# Antibody recognition of ribosomal protein uL30

The target was large ribosomal subunit protein uL30 from Acidithiobacillus: MEVTMTDRVRVTLVRSLIGVTEKHRATVRGIGLRHTWHSVERDLTPELQGMLAKVPYLLRWEVIR

The starting Fv, numbered sequentially along each chain, was: VH: QVQLVQSGAEVKKPGSSVKVSCKASGYTLTGLFIHWVRQAPGQGLEWMGEILTGIELIDYNQRFKGRVTITADESTSTAYMELSSLRSEDTAVYYCAREEFLQSLYLDIWGQGTLVTVSS VL: DIVMTQTPLSLSVTPGQPASISCRSSQSYLASNGNSMLHWYLQKPGQSPQLLIYEVSKRFSGVPDRFSGSGSGTDFTLKISRVEAEDVGVYYCMQMMDSPYTFGQGTKLEIK

Co-folded model of the target and the binder:
Amino acid sequence: MEVTMTDRVRVTLVRSLIGVTEKHRATVRGIGLRHTWHSVERDLTPELQGMLAKVPYLLRWEVIR
Amino acid sequence: QVQLVQSGAEVKKPGSSVKVSCKASGYTLTGLFIHWVRQAPGQGLEWMGEILTGIELIDYNQRFKGRVTITADESTSTAYMELSSLRSEDTAVYYCAREEFLQSLYLDIWGQGTLVTVSS
Amino acid sequence: DIVMTQTPLSLSVTPGQPASISCRSSQSYLASNGNSMLHWYLQKPGQSPQLLIYEVSKRFSGVPDRFSGSGSGTDFTLKISRVEAEDVGVYYCMQMMDSPYTFGQGTKLEIK
Repeated sequence: MEVTMTDRVRVTLVRSLIGVTEKHRATVRGIGLRHTWHSVERDLTPELQGMLAKVPYLLRWEVIR
Repeated sequence: QVQLVQSGAEVKKPGSSVKVSCKASGYTLTGLFIHWVRQAPGQGLEWMGEILTGIELIDYNQRFKGRVTITADESTSTAYMELSSLRSEDTAVYYCAREEFLQSLYLDIWGQGTLVTVSS
Repeated sequence: DIVMTQTPLSLSVTPGQPASISCRSSQSYLASNGNSMLHWYLQKPGQSPQLLIYEVSKRFSGVPDRFSGSGSGTDFTLKISRVEAEDVGVYYCMQMMDSPYTFGQGTKLEIK
């Protein structure tokens, strides 16, 4: 069994999606966030890093253990 | 080092419009939230709206929807708030304020305020 | 709209004595990480508001440690352990959890 060590992060949606482009809303949904002040915990993969970088104004995220 | 400098006081007649400017220095506006907050004489603070520069994402307090327009010009590092159909109750000091860039959730730097007086 | 209700609306305090200001929100707002975007501002006479406390209890840079914030749910408190002359002004709580963002009515602090 091969185990890849990646950081885990908690990602929070901190702004309303009203008035946000559909492209950015789709990115938020792809992270797994559906409503304001909802959080999800995810592995910080390169895919997630790319999504976080697209919509930094909508998110607050932090590394967790 | 970041400062917000607002345009000077204005006296307006009812029914007219006012446009207040807010110039940032020591920092670019791109990726910056600028908020507008007003304060009638002797009264509390009232949030009017915000703009995220760069993508022009704007949110208005519904109380002012239809009368307030918030814009920004990145080339001059200046945000604007225009309030139309002025009434006497719009007499207030109008502040712009910066939301902390990396946290985006509190107002850390405020302009000096612009007094707008609406009188007939 | 979330209504922020401050009590008292006015305080008169002898220098060196403590002061306490309450802020109640009409709705309970906690981020799923347990945090609230509840901030405290001071507006000194003739000045723009200045940030004192952010996220309930975190002191902003340069704010003296005699200022502290606490609370959760709907009830929040700003405390000044020993009031000084430069603390005069109007104190506002503010929520930035839900648009439109709203302030309390303000609490005027004066020196006896």

All structures and binding effects described here were computed, not measured.

## CDR-H2 and the VL loops

The first variant, VH L52M + VL M37W, was inferior by the score to the starting design. It put a more flexible side chain in CDR-H2 and a bulky indole in CDR-L1. Neither design could be placed reliably on the target, so contacts offered no explanation.

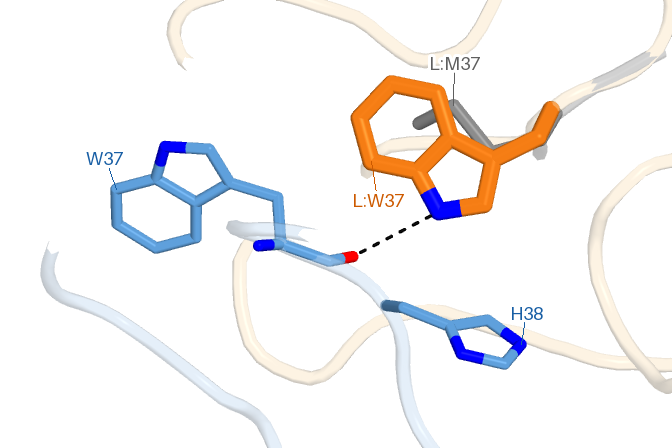
VL M37W near target Trp37 and His38, with the old binder laid onto the new pose, the old side chain gray, the new one orange and target residues blue. Here and below, any dashes link polar atoms that lie close in one sampled model; the description keeps to bonds found in a majority of the models.

VL N35D + M97W was predicted to be deleterious. Adding a charge to CDR-L1 and a large ring to CDR-L3 left the binding mode uncertain, and the starting design remained the parent.

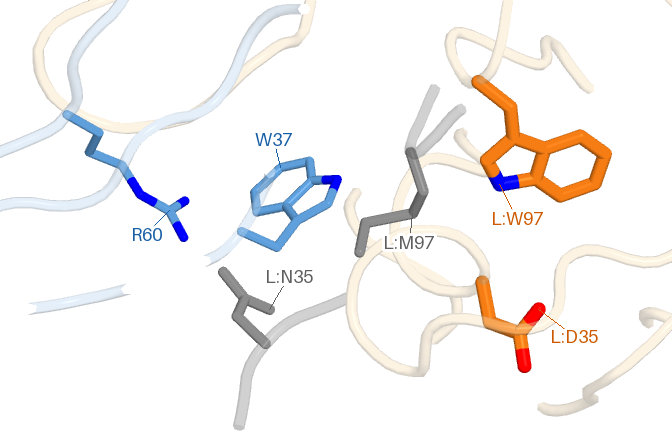
VL N35D + M97W with target Trp37 and Arg60.

With VH I55Y + VL S32G, computed binding went up, and the variant became the parent. A defined pose emerged, with VH Tyr55 of CDR-H2 against target Tyr57 and VL Gly32 of CDR-L1 hydrogen-bonded to target Trp37, backbone to backbone. Aromatic packing, the conformational freedom of glycine, or both may have helped.

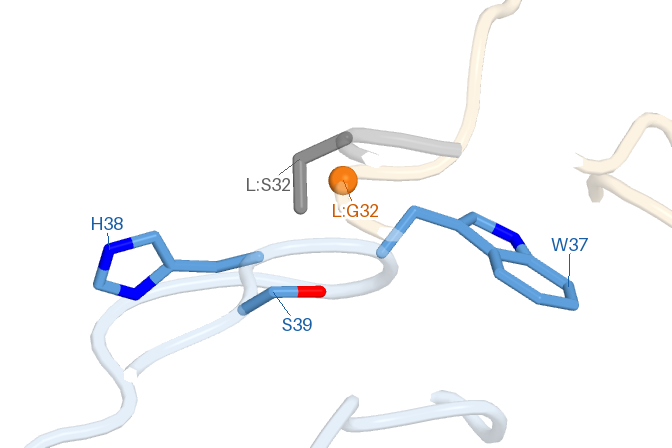
VL S32G beside target Trp37, His38 and Ser39.

## CDR-H3 and the surrounding loops

VH Q103P + VL N33D was superior by the score and was carried forward. In CDR-H3, VH Gln103 had made no lasting contact, whereas proline lay against target Val14, Leu59 and Arg60. In CDR-L1, VL Asn33 had formed a backbone hydrogen bond to target Ser39, while aspartate only grazed target Arg10, Thr12 and Ser39. The compact, rigid proline seemed the likelier contributor, though it was not tested alone.

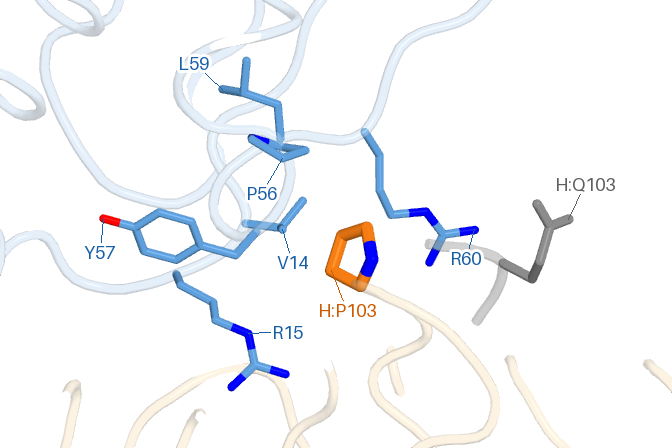
VH Q103P near target Val14, Leu59 and Arg60, with the old binder laid onto the new pose.

Computed binding went down sharply with VH L52F + L57D. Both CDR-H2 leucines had rested on target Tyr57, with VH Leu57 also reaching target Gly19, and the variant had no dependable pose. Crowding by phenylalanine or a carboxylate in a nonpolar contact could have been responsible.

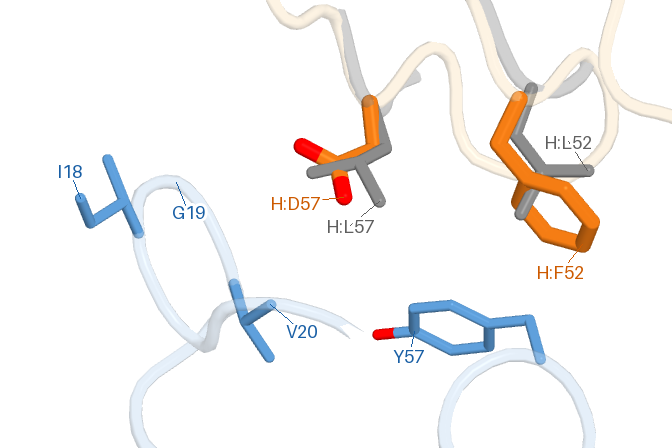
VH L52F + L57D laid onto the parent's pose, near target Gly19, Val20 and Tyr57.

VL L30F + E55Y was expected to be a much weaker binder. VL Leu30 in CDR-L1 had only brushed target Trp37, but VL Glu55 in CDR-L2 had formed a salt bridge with target Arg60. Tyrosine cannot supply that charge, which may explain why the model no longer settled on a binding mode.

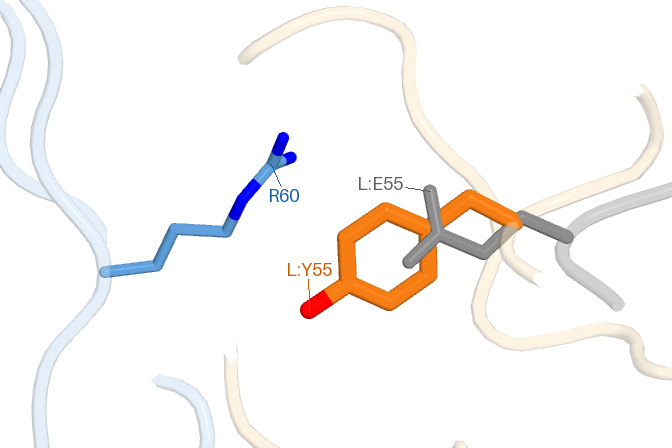
VL E55Y with target Arg60.

## Around target Tyr57 and Arg15

VH L52I + VH L102I + VL A31G was predicted to be beneficial and became the parent. The isoleucines, in CDR-H2 and CDR-H3, met target Tyr57 as the leucines had, while removing the methyl group of VL Ala31 in CDR-L1 loosened its contact with target Trp37. These contacts did not explain the gain.

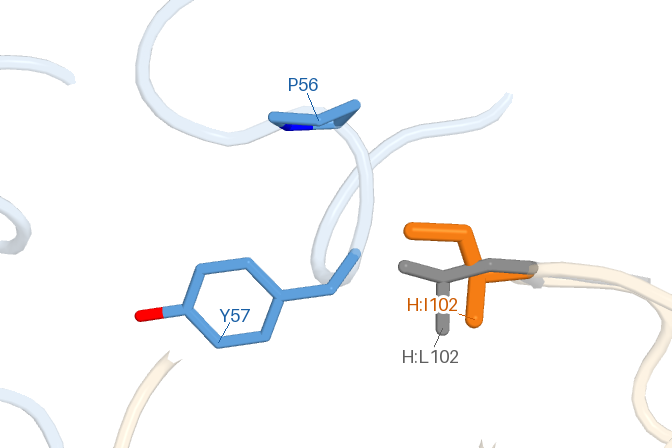
VH L102I beside target Pro56 and Tyr57.

VH F33P + L57F + E99L was far inferior by the score. VH Phe33 in CDR-H1 had packed against target Arg15 and Tyr57, and VH Glu99 in CDR-H3 had formed a salt bridge with that arginine, which both replacements scarcely reached. VH Phe57 kept leucine's contacts with target Val20 and Tyr57 and exchanged Gly19 for Arg15. Elsewhere, VH Pro103 left target Val14, and VL Lys58 approached the like-charged target Arg60. Depriving target Arg15 of two partners was probably the main cost.

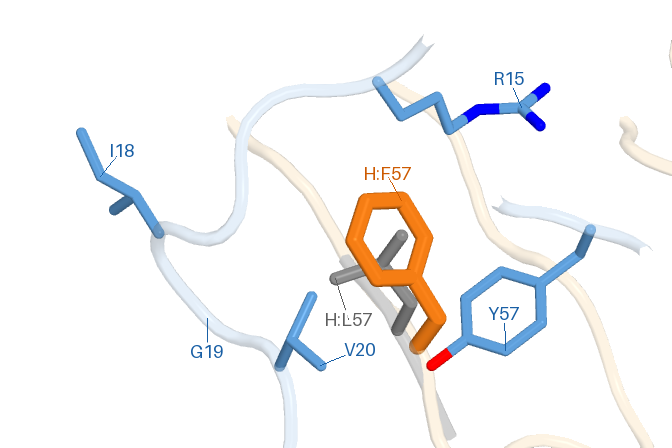
VH L57F among target Arg15, Gly19, Val20 and Tyr57.

The variant VH Y55T + VL M37V + VL Y101H was predicted to be strongly deleterious. In the parent, VH Tyr55 lay on target Pro56 and Tyr57, VL Met37 lay on target Trp37, and VL Tyr101 of CDR-L3 skimmed target Arg15. No reliable pose remained, perhaps because the smaller side chains fell short of these surfaces.

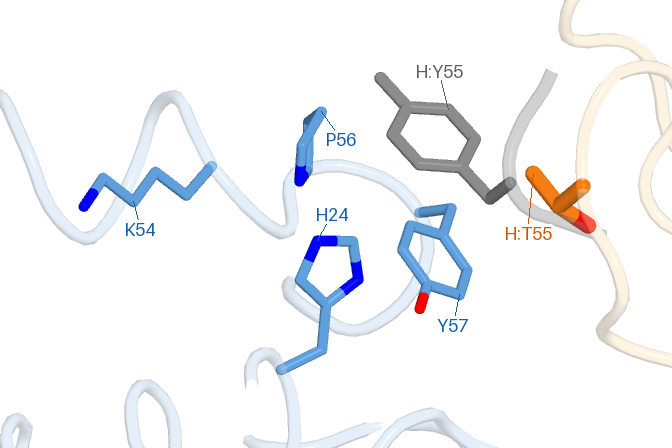
VH Y55T laid onto the parent's pose, near target His24, Pro56 and Tyr57.

## Around target Trp37 and Arg60

For VH I52L + VH E99D + VL M97K, computed binding went down steeply, and the pose became uncertain. The return to VH Leu52 was an unlikely cause, since leucine had already served against target Tyr57. More plausibly, the shorter aspartate strained the salt bridge to target Arg15, or charged lysine was ill-suited to target Trp37, which VL Met97 had held by packing and a backbone hydrogen bond.

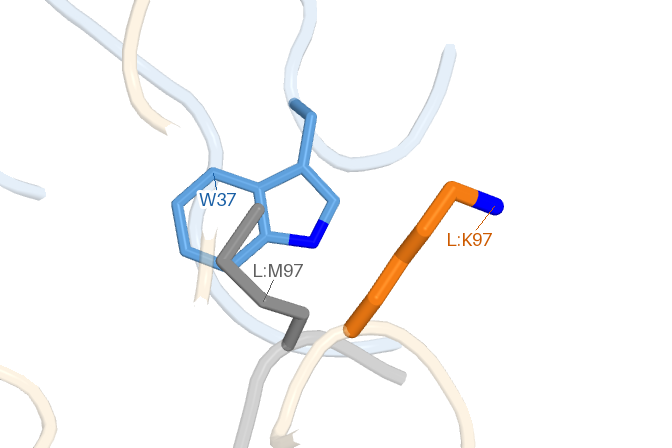
VL M97K with target Trp37.

VH L29F + VL M97F was predicted to be about neutral, and the parent was retained. VH position 29, in CDR-H1, made no persistent contact with either side chain. VL Phe97 kept the backbone hydrogen bond to target Trp37 but lost methionine's packing there. Meanwhile VL Tyr29 gained target Trp37 and VL Met37 gained target Arg60, as VH Pro103 released target Leu59 and Arg60. These shifts may have cancelled out.

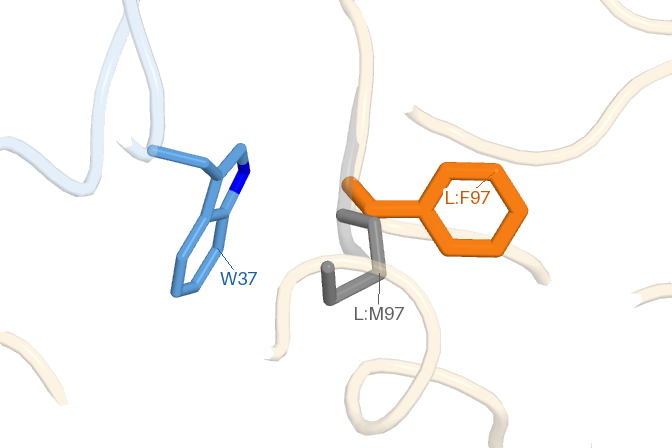
VL M97F with target Trp37.

A much weaker binder was expected from VH P103R + VL D98Q. VH Arg103 gave up proline's packing on target Val14, Leu59 and Arg60 for a glancing contact with the last, while VL position 98 in CDR-L3 remained without a steady partner. VH Ile102 lost target Tyr57, VH Leu105 lost target Trp37, and VL Lys58 neared target Arg60. New packing of VH Phe101 on target Tyr57 and a hydrogen bond from VL Tyr101 to target Arg15 did not compensate. Charge repulsion and a less rigid loop were plausible causes.

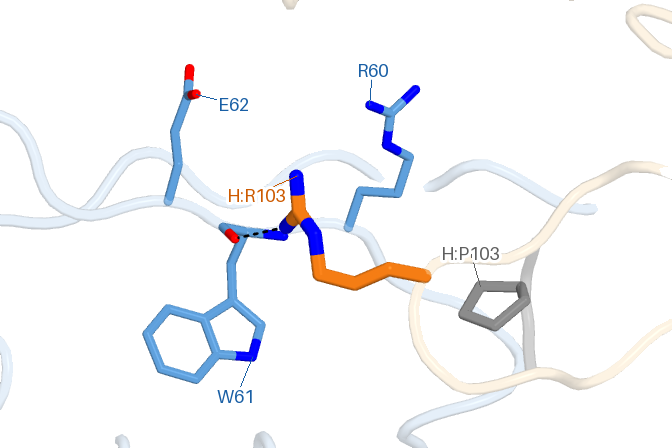
VH P103R near target Arg60, Trp61 and Glu62, with the old binder laid onto the new pose.

## The VH side of the interface

VH L57F + VH S104A + VL M97F was superior by the score, and all three mutations were kept. VH Phe57 retained leucine's contacts with target Gly19, Val20 and Tyr57 and added Arg15. VH Ala104 in CDR-H3 preserved serine's backbone hydrogen bond to target Arg60. The shifts seen earlier with VL Phe97 recurred, and VL Gly32 lost its bond to target Trp37. Since VL M97F had belonged to a neutral variant, the gain probably came from the broader ring of VH Phe57, from the alanine, or from both.

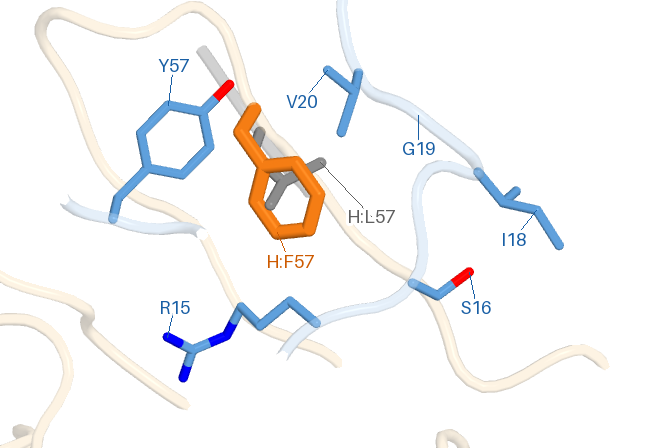
VH L57F with target Arg15, Gly19, Val20 and Tyr57.

VH F33K + E50W was predicted to be highly deleterious. It replaced the ring against target Arg15 and Tyr57 with a positive charge and removed the CDR-H2 glutamate that had formed a salt bridge with that arginine. Either mutation could have caused the loss of a credible pose.

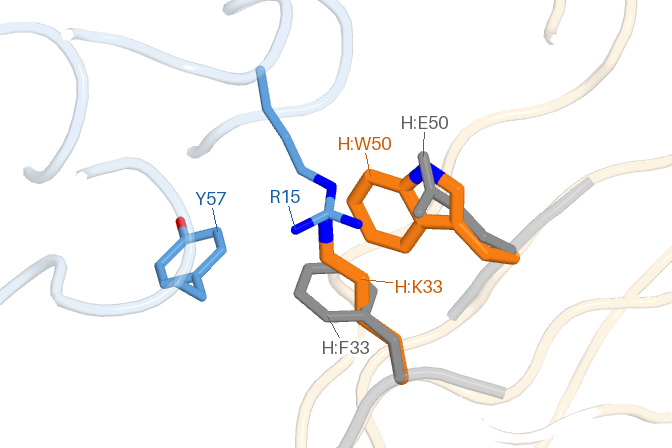
VH F33K + E50W laid onto the parent's pose, near target Arg15 and Tyr57.

Computed binding went far down with VH I58Y + L105G, which could not be positioned with confidence. VH Ile58 in CDR-H2 had only marginal contact with target Gly19, whereas VH Leu105 in CDR-H3 had fitted against target Val14, Arg15 and Trp37. Removing this well-connected side chain was the likelier problem.

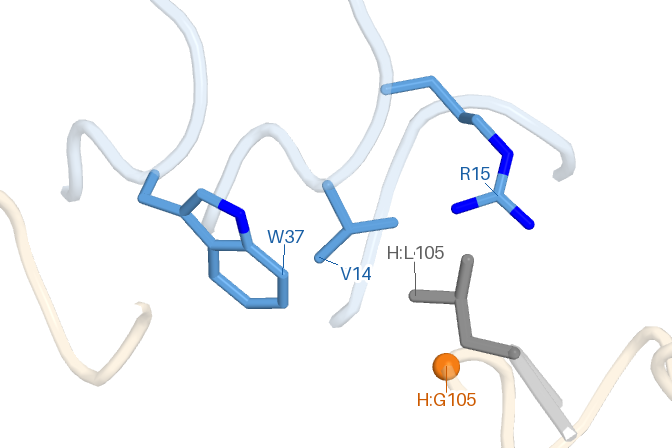
VH L105G with target Val14, Arg15 and Trp37.

VH F33W + Y55F was markedly inferior by the score. Although both positions stayed aromatic, the binding mode was no longer defined. Tryptophan may have been too large beside target Arg15 and Tyr57. Alternatively, VH Tyr55, which lay against target His24, Pro56 and Tyr57, may have needed its hydroxyl, though no hydrogen bond from it was seen.

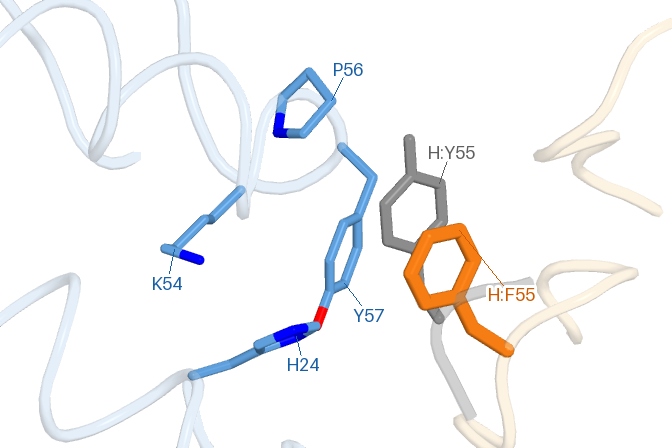
VH Y55F laid onto the parent's pose, near target His24, Pro56 and Tyr57.

VH F57W + A104W was expected to be a weaker binder. VH Trp57 kept target Arg15, Val20 and Tyr57 and traded packing on Gly19 for a hydrogen bond to the backbone of Ile18. VH Trp104 lost the backbone bond to target Arg60. VH Pro103 regained target Leu59, but VH Ile102, VH Leu105 and VL Met37 parted from target Pro56, Arg15 and Arg60, respectively. This suggested that the added bulk had displaced CDR-H3.

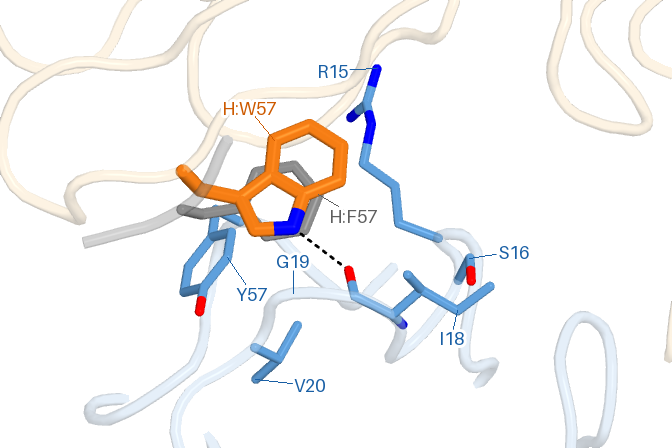
VH F57W among target Arg15, Ile18, Val20 and Tyr57.

## The interface as a whole

The best design carried VH L52I + I55Y + L57F + L102I + Q103P + S104A and VL A31G + S32G + N33D + M97F. It was far superior to the start by the score, with an interface predicted at moderate confidence.

Its sequence was: VH: QVQLVQSGAEVKKPGSSVKVSCKASGYTLTGLFIHWVRQAPGQGLEWMGEIITGYEFIDYNQRFKGRVTITADESTSTAYMELSSLRSEDTAVYYCAREEFIPALYLDIWGQGTLVTVSS VL: DIVMTQTPLSLSVTPGQPASISCRSSQSYLGGDGNSMLHWYLQKPGQSPQLLIYEVSKRFSGVPDRFSGSGSGTDFTLKISRVEAEDVGVYYCMQMFDSPYTFGQGTKLEIK

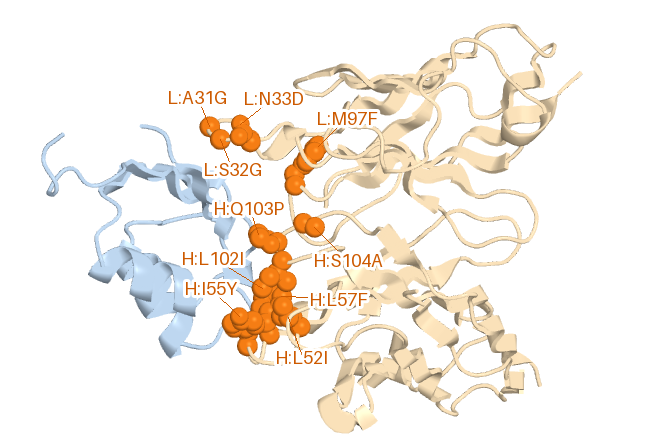
The final complex, with the target pale blue, the binder pale orange and side chains that differ from the start as orange spheres.

The predictions favored surrounding target Tyr57 with aromatic and branched nonpolar side chains: VH Phe33, Ile52, Tyr55, Phe57 and Ile102. They also favored glutamates opposite the arginines, with VH Glu50 and Glu99 on target Arg15 and VL Glu55 on target Arg60. Nonpolar VH Pro103 and Leu105 covered target Val14, while VH Leu105, VL Tyr29 and VL Met37 packed against target Trp37. Backbone hydrogen bonds tied VH position 104, as a small serine or alanine, to target Arg60, and VL position 97, as methionine or phenylalanine, to target Trp37.

Because mutations always came in groups, individual preferences remained inferences. With that caveat, the predictions argued against removing or shortening the glutamates, putting charges at VH positions 33, 57 and 103 or VL position 97, trimming VH Tyr55 or Leu105, and placing tryptophan at VH positions 33 or 104.